# A nanobody against a Kineosporia STAS domain protein

The target is a STAS domain-containing protein from Kineosporia.

Target sequence: MSRDHQTSEPENDAPGDVVVLAQDDHTLVILHGEIDVRVSDELEYAGRFSIDAGRRTVMDVRHVTMMDSVGVSFVVRLAAGLRSTGAELLLQGPSRRVAELITLVGAGDLARWLPEEAQVADVSAGQS

Starting nanobody, numbered sequentially along its chain: QVQLVESGGGLVQAGGSLTLSCVASGRTSSIKTMGWFRQAPGKEREFVAAIIFIFGITNYADSVKGRFTISRDDAKNTVYLQMNSLKPEETAVYYCAAKKRASSRVNEGLFEYWGQGTQVTVSS

All structures and outcomes here are computed predictions, and real binding may differ.

## CDR3 and its neighbouring loops

Is a variant with binder Arg105 mutated to Lys predicted to bind worse than its parent, the best design so far? Yes, worse. In the parent, this CDR3 arginine forms a salt bridge with target Glu42 and rests against Tyr45, both on a helix. The variant cannot be placed reliably on the target. Lysine keeps the positive charge, so charge alone seems insufficient to hold this arrangement.

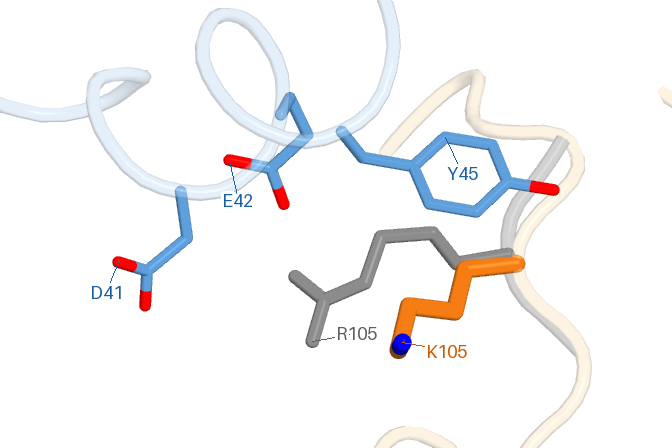
Arg105 to Lys, laid onto the parent's pose near target Asp41, Glu42 and Tyr45, with the old side chain gray, the new one orange and target residues blue. Throughout, dashed lines are the polar contacts of just the one model drawn; the text goes by what most predictions agree on, which may be fewer bonds.

How does binder Gly56 to Gln stack up against the parent in predicted binding? Roughly level. The CDR2 glycine has no lasting contact, and glutamine only grazes target Gln127. There appears to be room for a side chain but little for it to grip, and the parent stays.

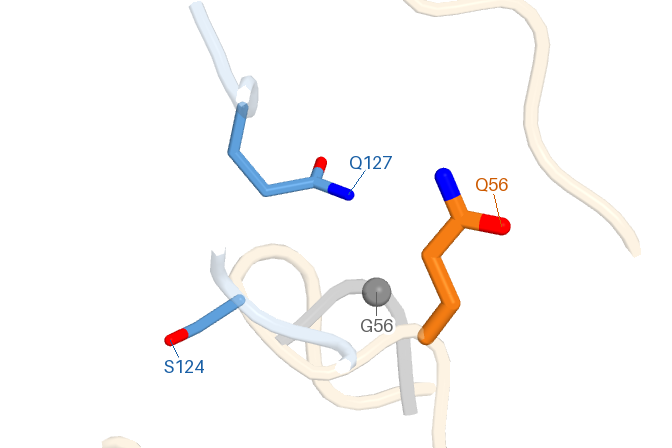
Gly56 to Gln, with target Ser124 and Gln127.

Does binder Ala102 to Trp enhance the modelled affinity? No, it diminishes it. The CDR3 alanine sits against target Asp17 and hydrogen-bonds to it through the backbone, whereas the tryptophan variant finds no dependable pose. Where the main chain comes this close to the target, a large ring probably has nowhere to go.

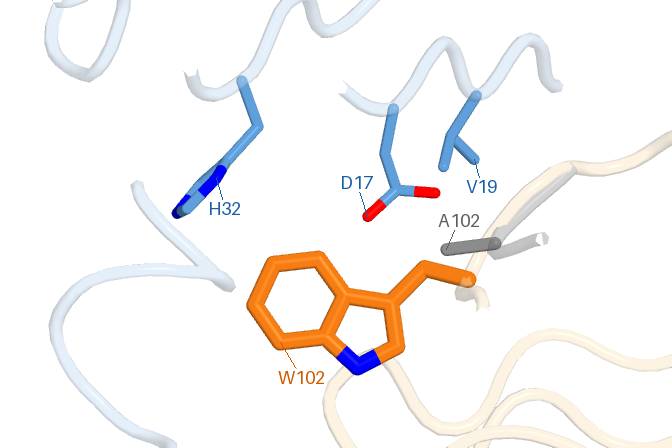
Ala102 to Trp, with target Asp17, Val19 and His32.

Is the binder expected to do worse with Lys32 to His and Ser104 to Val together? Yes, worse. In the parent, Lys32 of CDR1 makes a salt bridge with target Asp17, while Ser104 of CDR3 touches target Val20 and hydrogen-bonds to its backbone. The variant's placement is uncertain. Histidine is shorter than lysine and mostly neutral, and valine has no hydroxyl, so either mutation could be responsible.

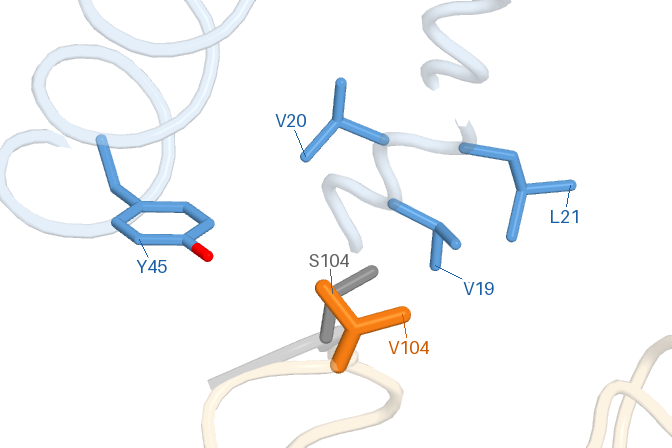
Ser104 to Val, laid onto the parent's pose, with target Val19, Val20, Leu21 and Tyr45.

## CDR2 and the surface around target Val19

Where does a step combining binder Ile52 to Arg with Ile57 to Thr stand in predicted binding? Behind the parent. These CDR2 isoleucines cover a hydrophobic surface, with Ile52 on target Val19 and Ile57 on target Leu21 and Val123. The variant has no trustworthy pose. A charged group and a smaller polar one are plausibly poor partners for that surface, though their effects cannot be separated.

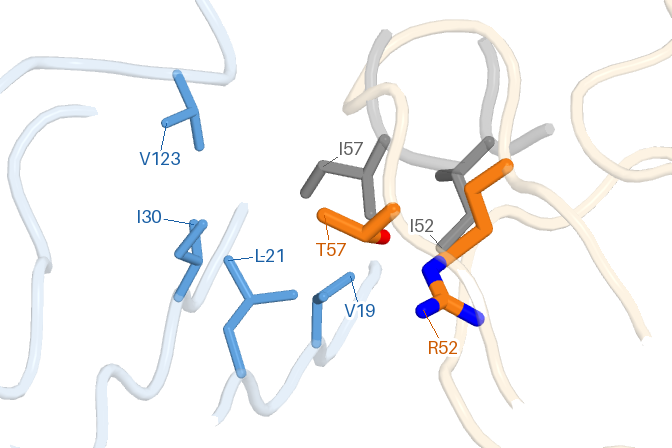
Ile52 to Arg and Ile57 to Thr, with target Val19, Leu21, Ile30 and Val123.

Does pairing binder Lys32 to Met with Ala102 to Tyr raise the computed affinity? No, it lowers it. Both original residues meet target Asp17, and the variant settles into no clear pose. Methionine cannot form lysine's salt bridge, and tyrosine brings bulk to the position where tryptophan fared poorly. Crowding may be enough to explain the result, so this step does not establish how much Lys32 matters.

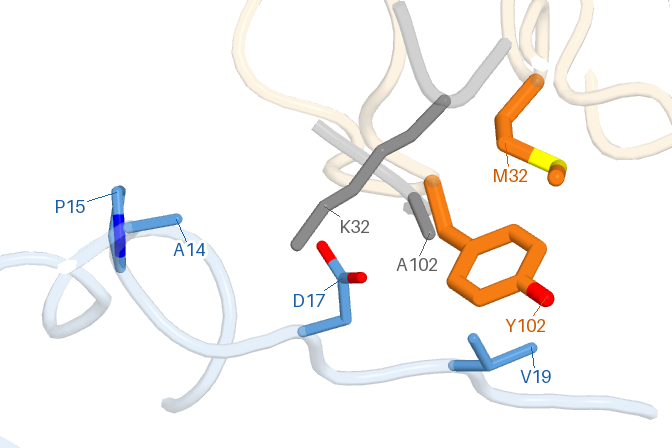
Lys32 to Met and Ala102 to Tyr, with target Ala14, Pro15, Asp17 and Val19.

Is binder Phe55 to Ile predicted to weaken binding? Yes, it is. The CDR2 phenylalanine lies across target Val19, Ile30 and His32, all on strands, while the isoleucine variant cannot be positioned with confidence. Both side chains are hydrophobic, which suggests that the ring's breadth and flatness are what suit this patch.

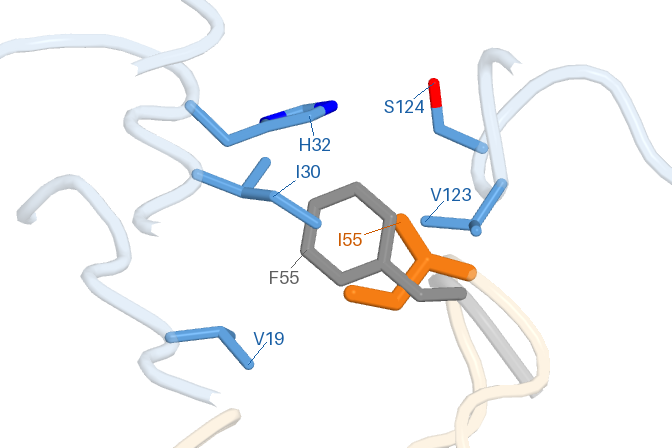
Phe55 to Ile, with target Val19, Ile30, His32, Val123 and Ser124.

How does binder Ile52 to Val compare with the parent in modelled binding? It falls behind. Isoleucine reaches target Val19, but with valine no reliable complex emerges. The mutation trims just one carbon, so the position seems sensitive to exact shape as well as polarity. The starting design remains the parent.

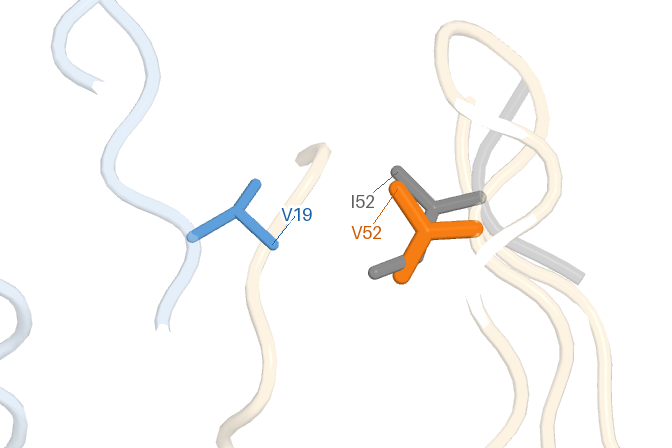
Ile52 to Val, with target Val19.

## CDR3 between the target's strand and helix

Does binder Arg105 to Asp show enhanced affinity in the prediction? Yes, greatly enhanced, and it becomes the parent. The salt bridge with target Glu42 disappears and the binder shifts. Asp105 now hydrogen-bonds to target Tyr45 and lies against Phe49.

The shift spreads across the interface. Binder Ile54 gains contact with target Asp17, binder Arg101 meets target Tyr45, and binder Ala102 moves from target Asp17 to Val19. Meanwhile, binder Phe55 leaves target Val19, and binder Ser104 loses its original hydrogen bond to the backbone of target Val20. A short side chain at 105 may permit a better overall fit that neither arginine nor lysine allows. A salt bridge in a model, then, need not be worth preserving.

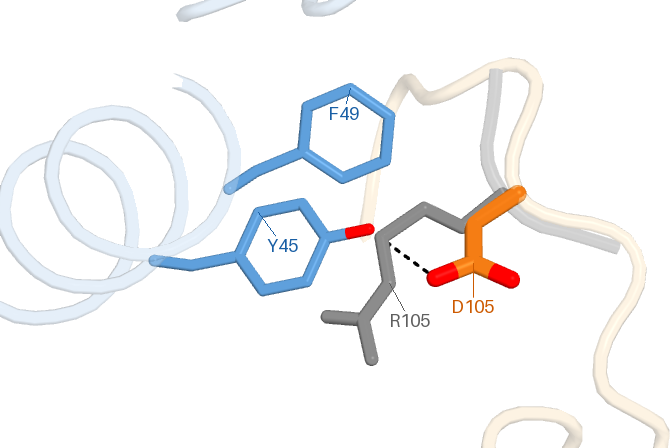
Arg105 to Asp, with the old binder laid onto the new pose beside target Tyr45 and Phe49.

Is binder Ser103 to Asp expected to bind worse than this new parent? Yes, worse. The serine nestles against target Val20 and Tyr45 and hydrogen-bonds to the tyrosine. Aspartate touches the same residues without that bond, and binder Asp105 loses contact with target Phe49. A small neutral hydroxyl probably suits this partly hydrophobic spot better than a larger, charged carboxylate.

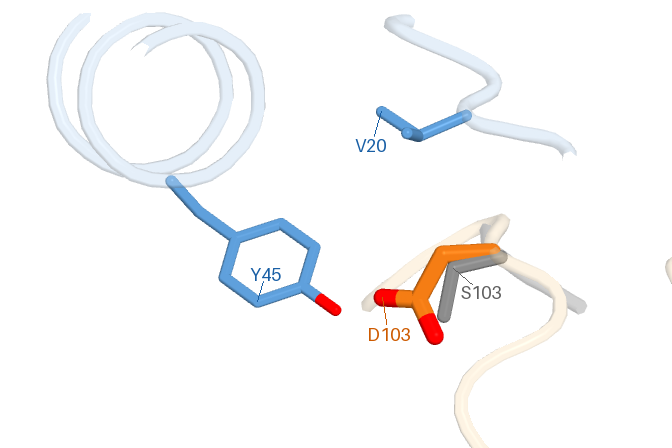
Ser103 to Asp, with target Val20 and Tyr45.

How do binder Met34 to Val and Ser104 to Asn, taken together, stack up in predicted binding? Ahead of the parent, and both are carried forward. Position 34, in CDR1, has no lasting target contact with either side chain. Asn104 keeps what serine does in the shifted pose: it pairs backbone to backbone with target Val20, touches Leu21 and hydrogen-bonds to the backbone of Ala22.

Elsewhere, binder Phe55 regains target Val19, while binder Asp105 loses its hydrogen bond to target Tyr45. These contacts do not clearly explain the gain, and neither mutation can be credited alone.

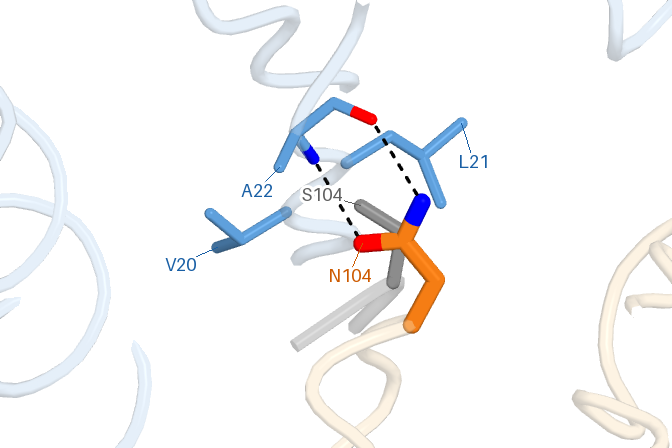
Ser104 to Asn, with target Val20, Leu21 and Ala22.

Does combining binder Gly26 to Pro with Asn104 to Arg improve the computed affinity? No, it diminishes it sharply. In the parent, Gly26 of CDR1 makes no steady contact, while Asn104 runs along target Val20, Leu21 and Ala22. The variant lacks a credible pose. Arginine may be too long for that close approach, or proline may distort CDR1 by restricting its backbone.

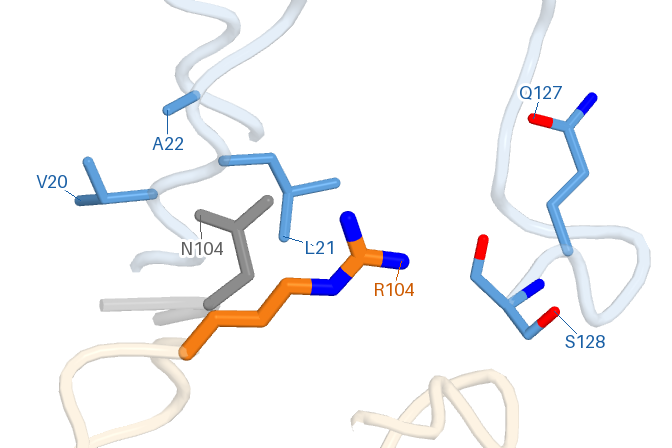
Asn104 to Arg, with target Val20, Leu21, Ala22, Gln127 and Ser128.

Is binder Ala102 to Val worse in modelled binding? Yes, far worse. Like alanine, valine touches target Val19 and makes a main-chain hydrogen bond with Val20, so the contacts alone do not account for the drop. Together with the tryptophan and tyrosine variants, the result suggests a space so tight that even valine's branch causes strain.

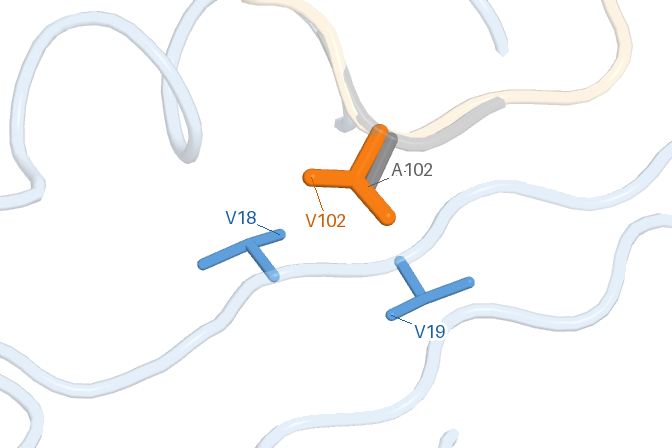
Ala102 to Val, with target Val18 and Val19.

Where does binder Ser103 to Tyr stand against the parent in predicted binding? Far behind. Tyrosine still touches target Val20 and Tyr45, but serine's hydrogen bond to Tyr45 is gone, the pose shifts, and binder Asp105 parts from target Phe49. Aspartate at 103 gave up the same interactions, so serine's small size and well-placed hydroxyl both appear to matter.

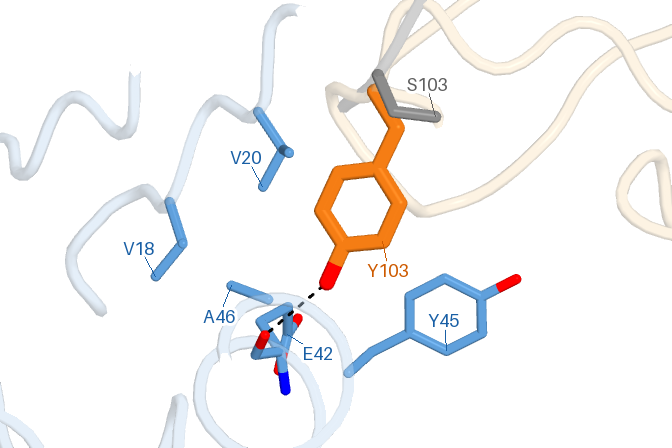
Ser103 to Tyr, with target Val18, Val20, Glu42, Tyr45 and Ala46.

## The helix face and CDR2

Does binder Arg101 to Tyr show enhanced predicted affinity over the parent? Yes, enhanced, and it becomes the next parent. In the current pose, this CDR3 arginine rests on target Tyr45 without a salt bridge, whereas tyrosine lies against both Glu42 and Tyr45. Binder Lys100 also gains a salt bridge with target Asp41, and binder Leu110 reaches target Tyr45. A rigid ring may cover this helix face better than a flexible chain and help its neighbours settle.

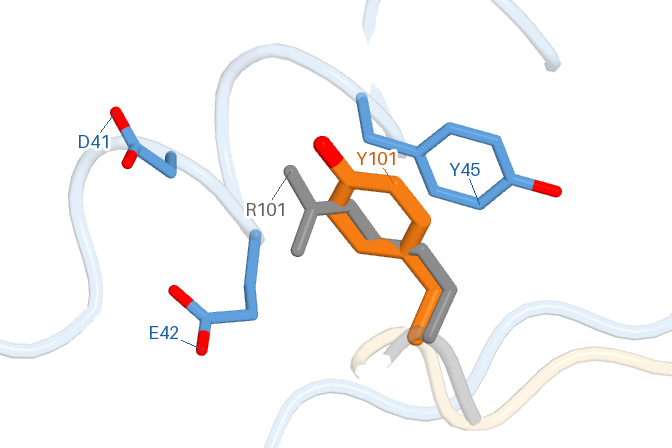
Arg101 to Tyr, with target Asp41, Glu42 and Tyr45.

Is binder Leu110 to Tyr expected to bind worse? No, the two are comparable, so leucine stays. At this CDR3 position, tyrosine keeps the contact with target Tyr45 and adds a hydrogen bond to Arg48, but binder Ile54 loses touch with target His32. The changes may offset each other, or an exposed hydrogen bond may simply add little where water competes for it.

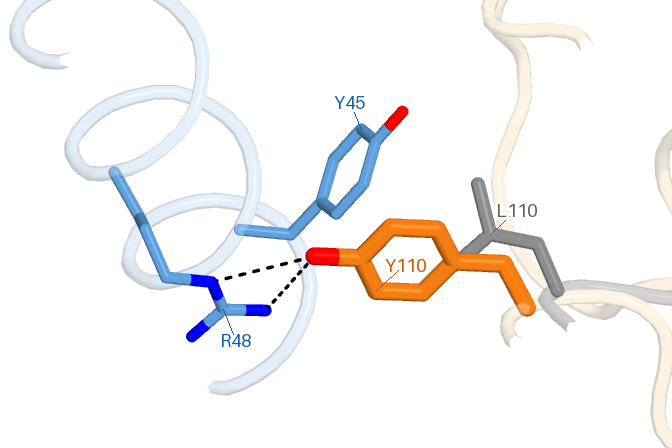
Leu110 to Tyr, with target Tyr45 and Arg48.

How does binder Ile52 to His stack up in computed binding? Far behind the parent. Isoleucine only brushes target Leu21 in this pose, and histidine makes no lasting contact. Binder Ile54 picks up target Val19 and binder Phe55 picks up target His63, but to no net benefit. Losing so light a touch hardly explains the drop. Since the arginine and valine variants also fell behind, Ile52 may help hold CDR2 in shape.

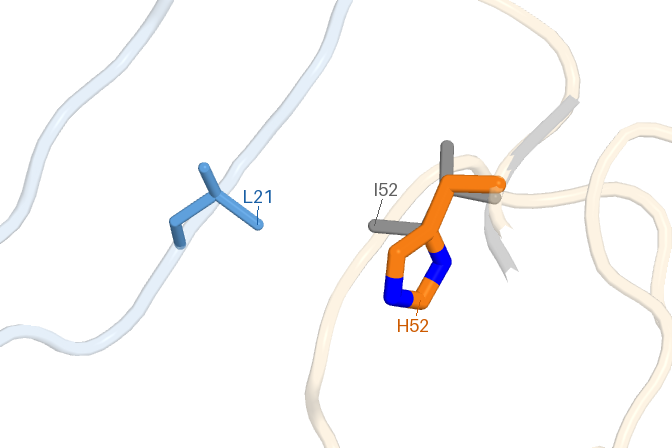
Ile52 to His, with target Leu21.

## The whole interface

The best design carries Met34 to Val, Arg101 to Tyr, Ser104 to Asn and Arg105 to Asp. It is predicted to bind far better than the start, with a confidently modelled interface in which binder Asp105 again hydrogen-bonds to target Tyr45.

Its sequence is: QVQLVESGGGLVQAGGSLTLSCVASGRTSSIKTVGWFRQAPGKEREFVAAIIFIFGITNYADSVKGRFTISRDDAKNTVYLQMNSLKPEETAVYYCAAKKYASNDVNEGLFEYWGQGTQVTVSS

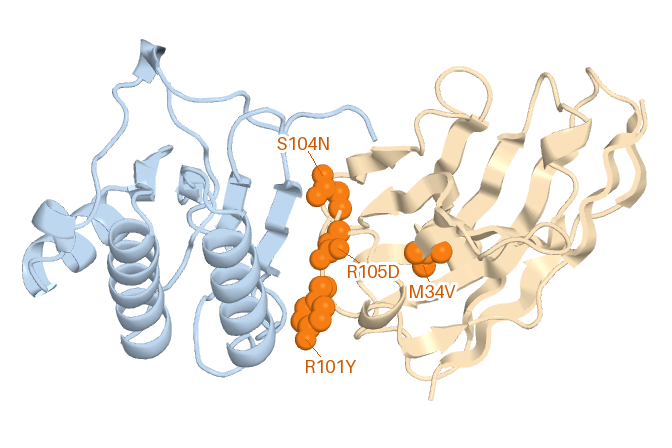
The whole final complex, with the target pale blue, the binder pale orange and the side chains that differ from the start as orange spheres.

## What this target wants

The predictions favor a CDR3 that lies closely along the target strand from Val19 to Ala22, hydrogen-bonding backbone to backbone with Val20. That calls for compact binder residues: alanine at 102, serine at 103 with its hydroxyl on target Tyr45, and a small polar residue such as asparagine at 104.

On the helix, the predictions favor surrounding target Tyr45, with an aromatic ring at binder position 101, a short aspartate at 105 that also meets target Phe49, and leucine or tyrosine at 110. Binder Lys32 and Lys100 pair with target Asp17 and Asp41, though neither was tested alone.

In CDR2, the favored side chains are hydrophobic. Binder Phe55 spreads over target Val19, Ile30 and His32, Ile54 meets target Asp17 and His32, and Ile57 covers target Leu21 and Val123, with Ile52 probably supporting the loop.

The predictions argue against added bulk at binder positions 102 and 103, a negative charge at 103, a long positive side chain at 105, and replacing Ile52 or Phe55, even with the other hydrophobic residues tried.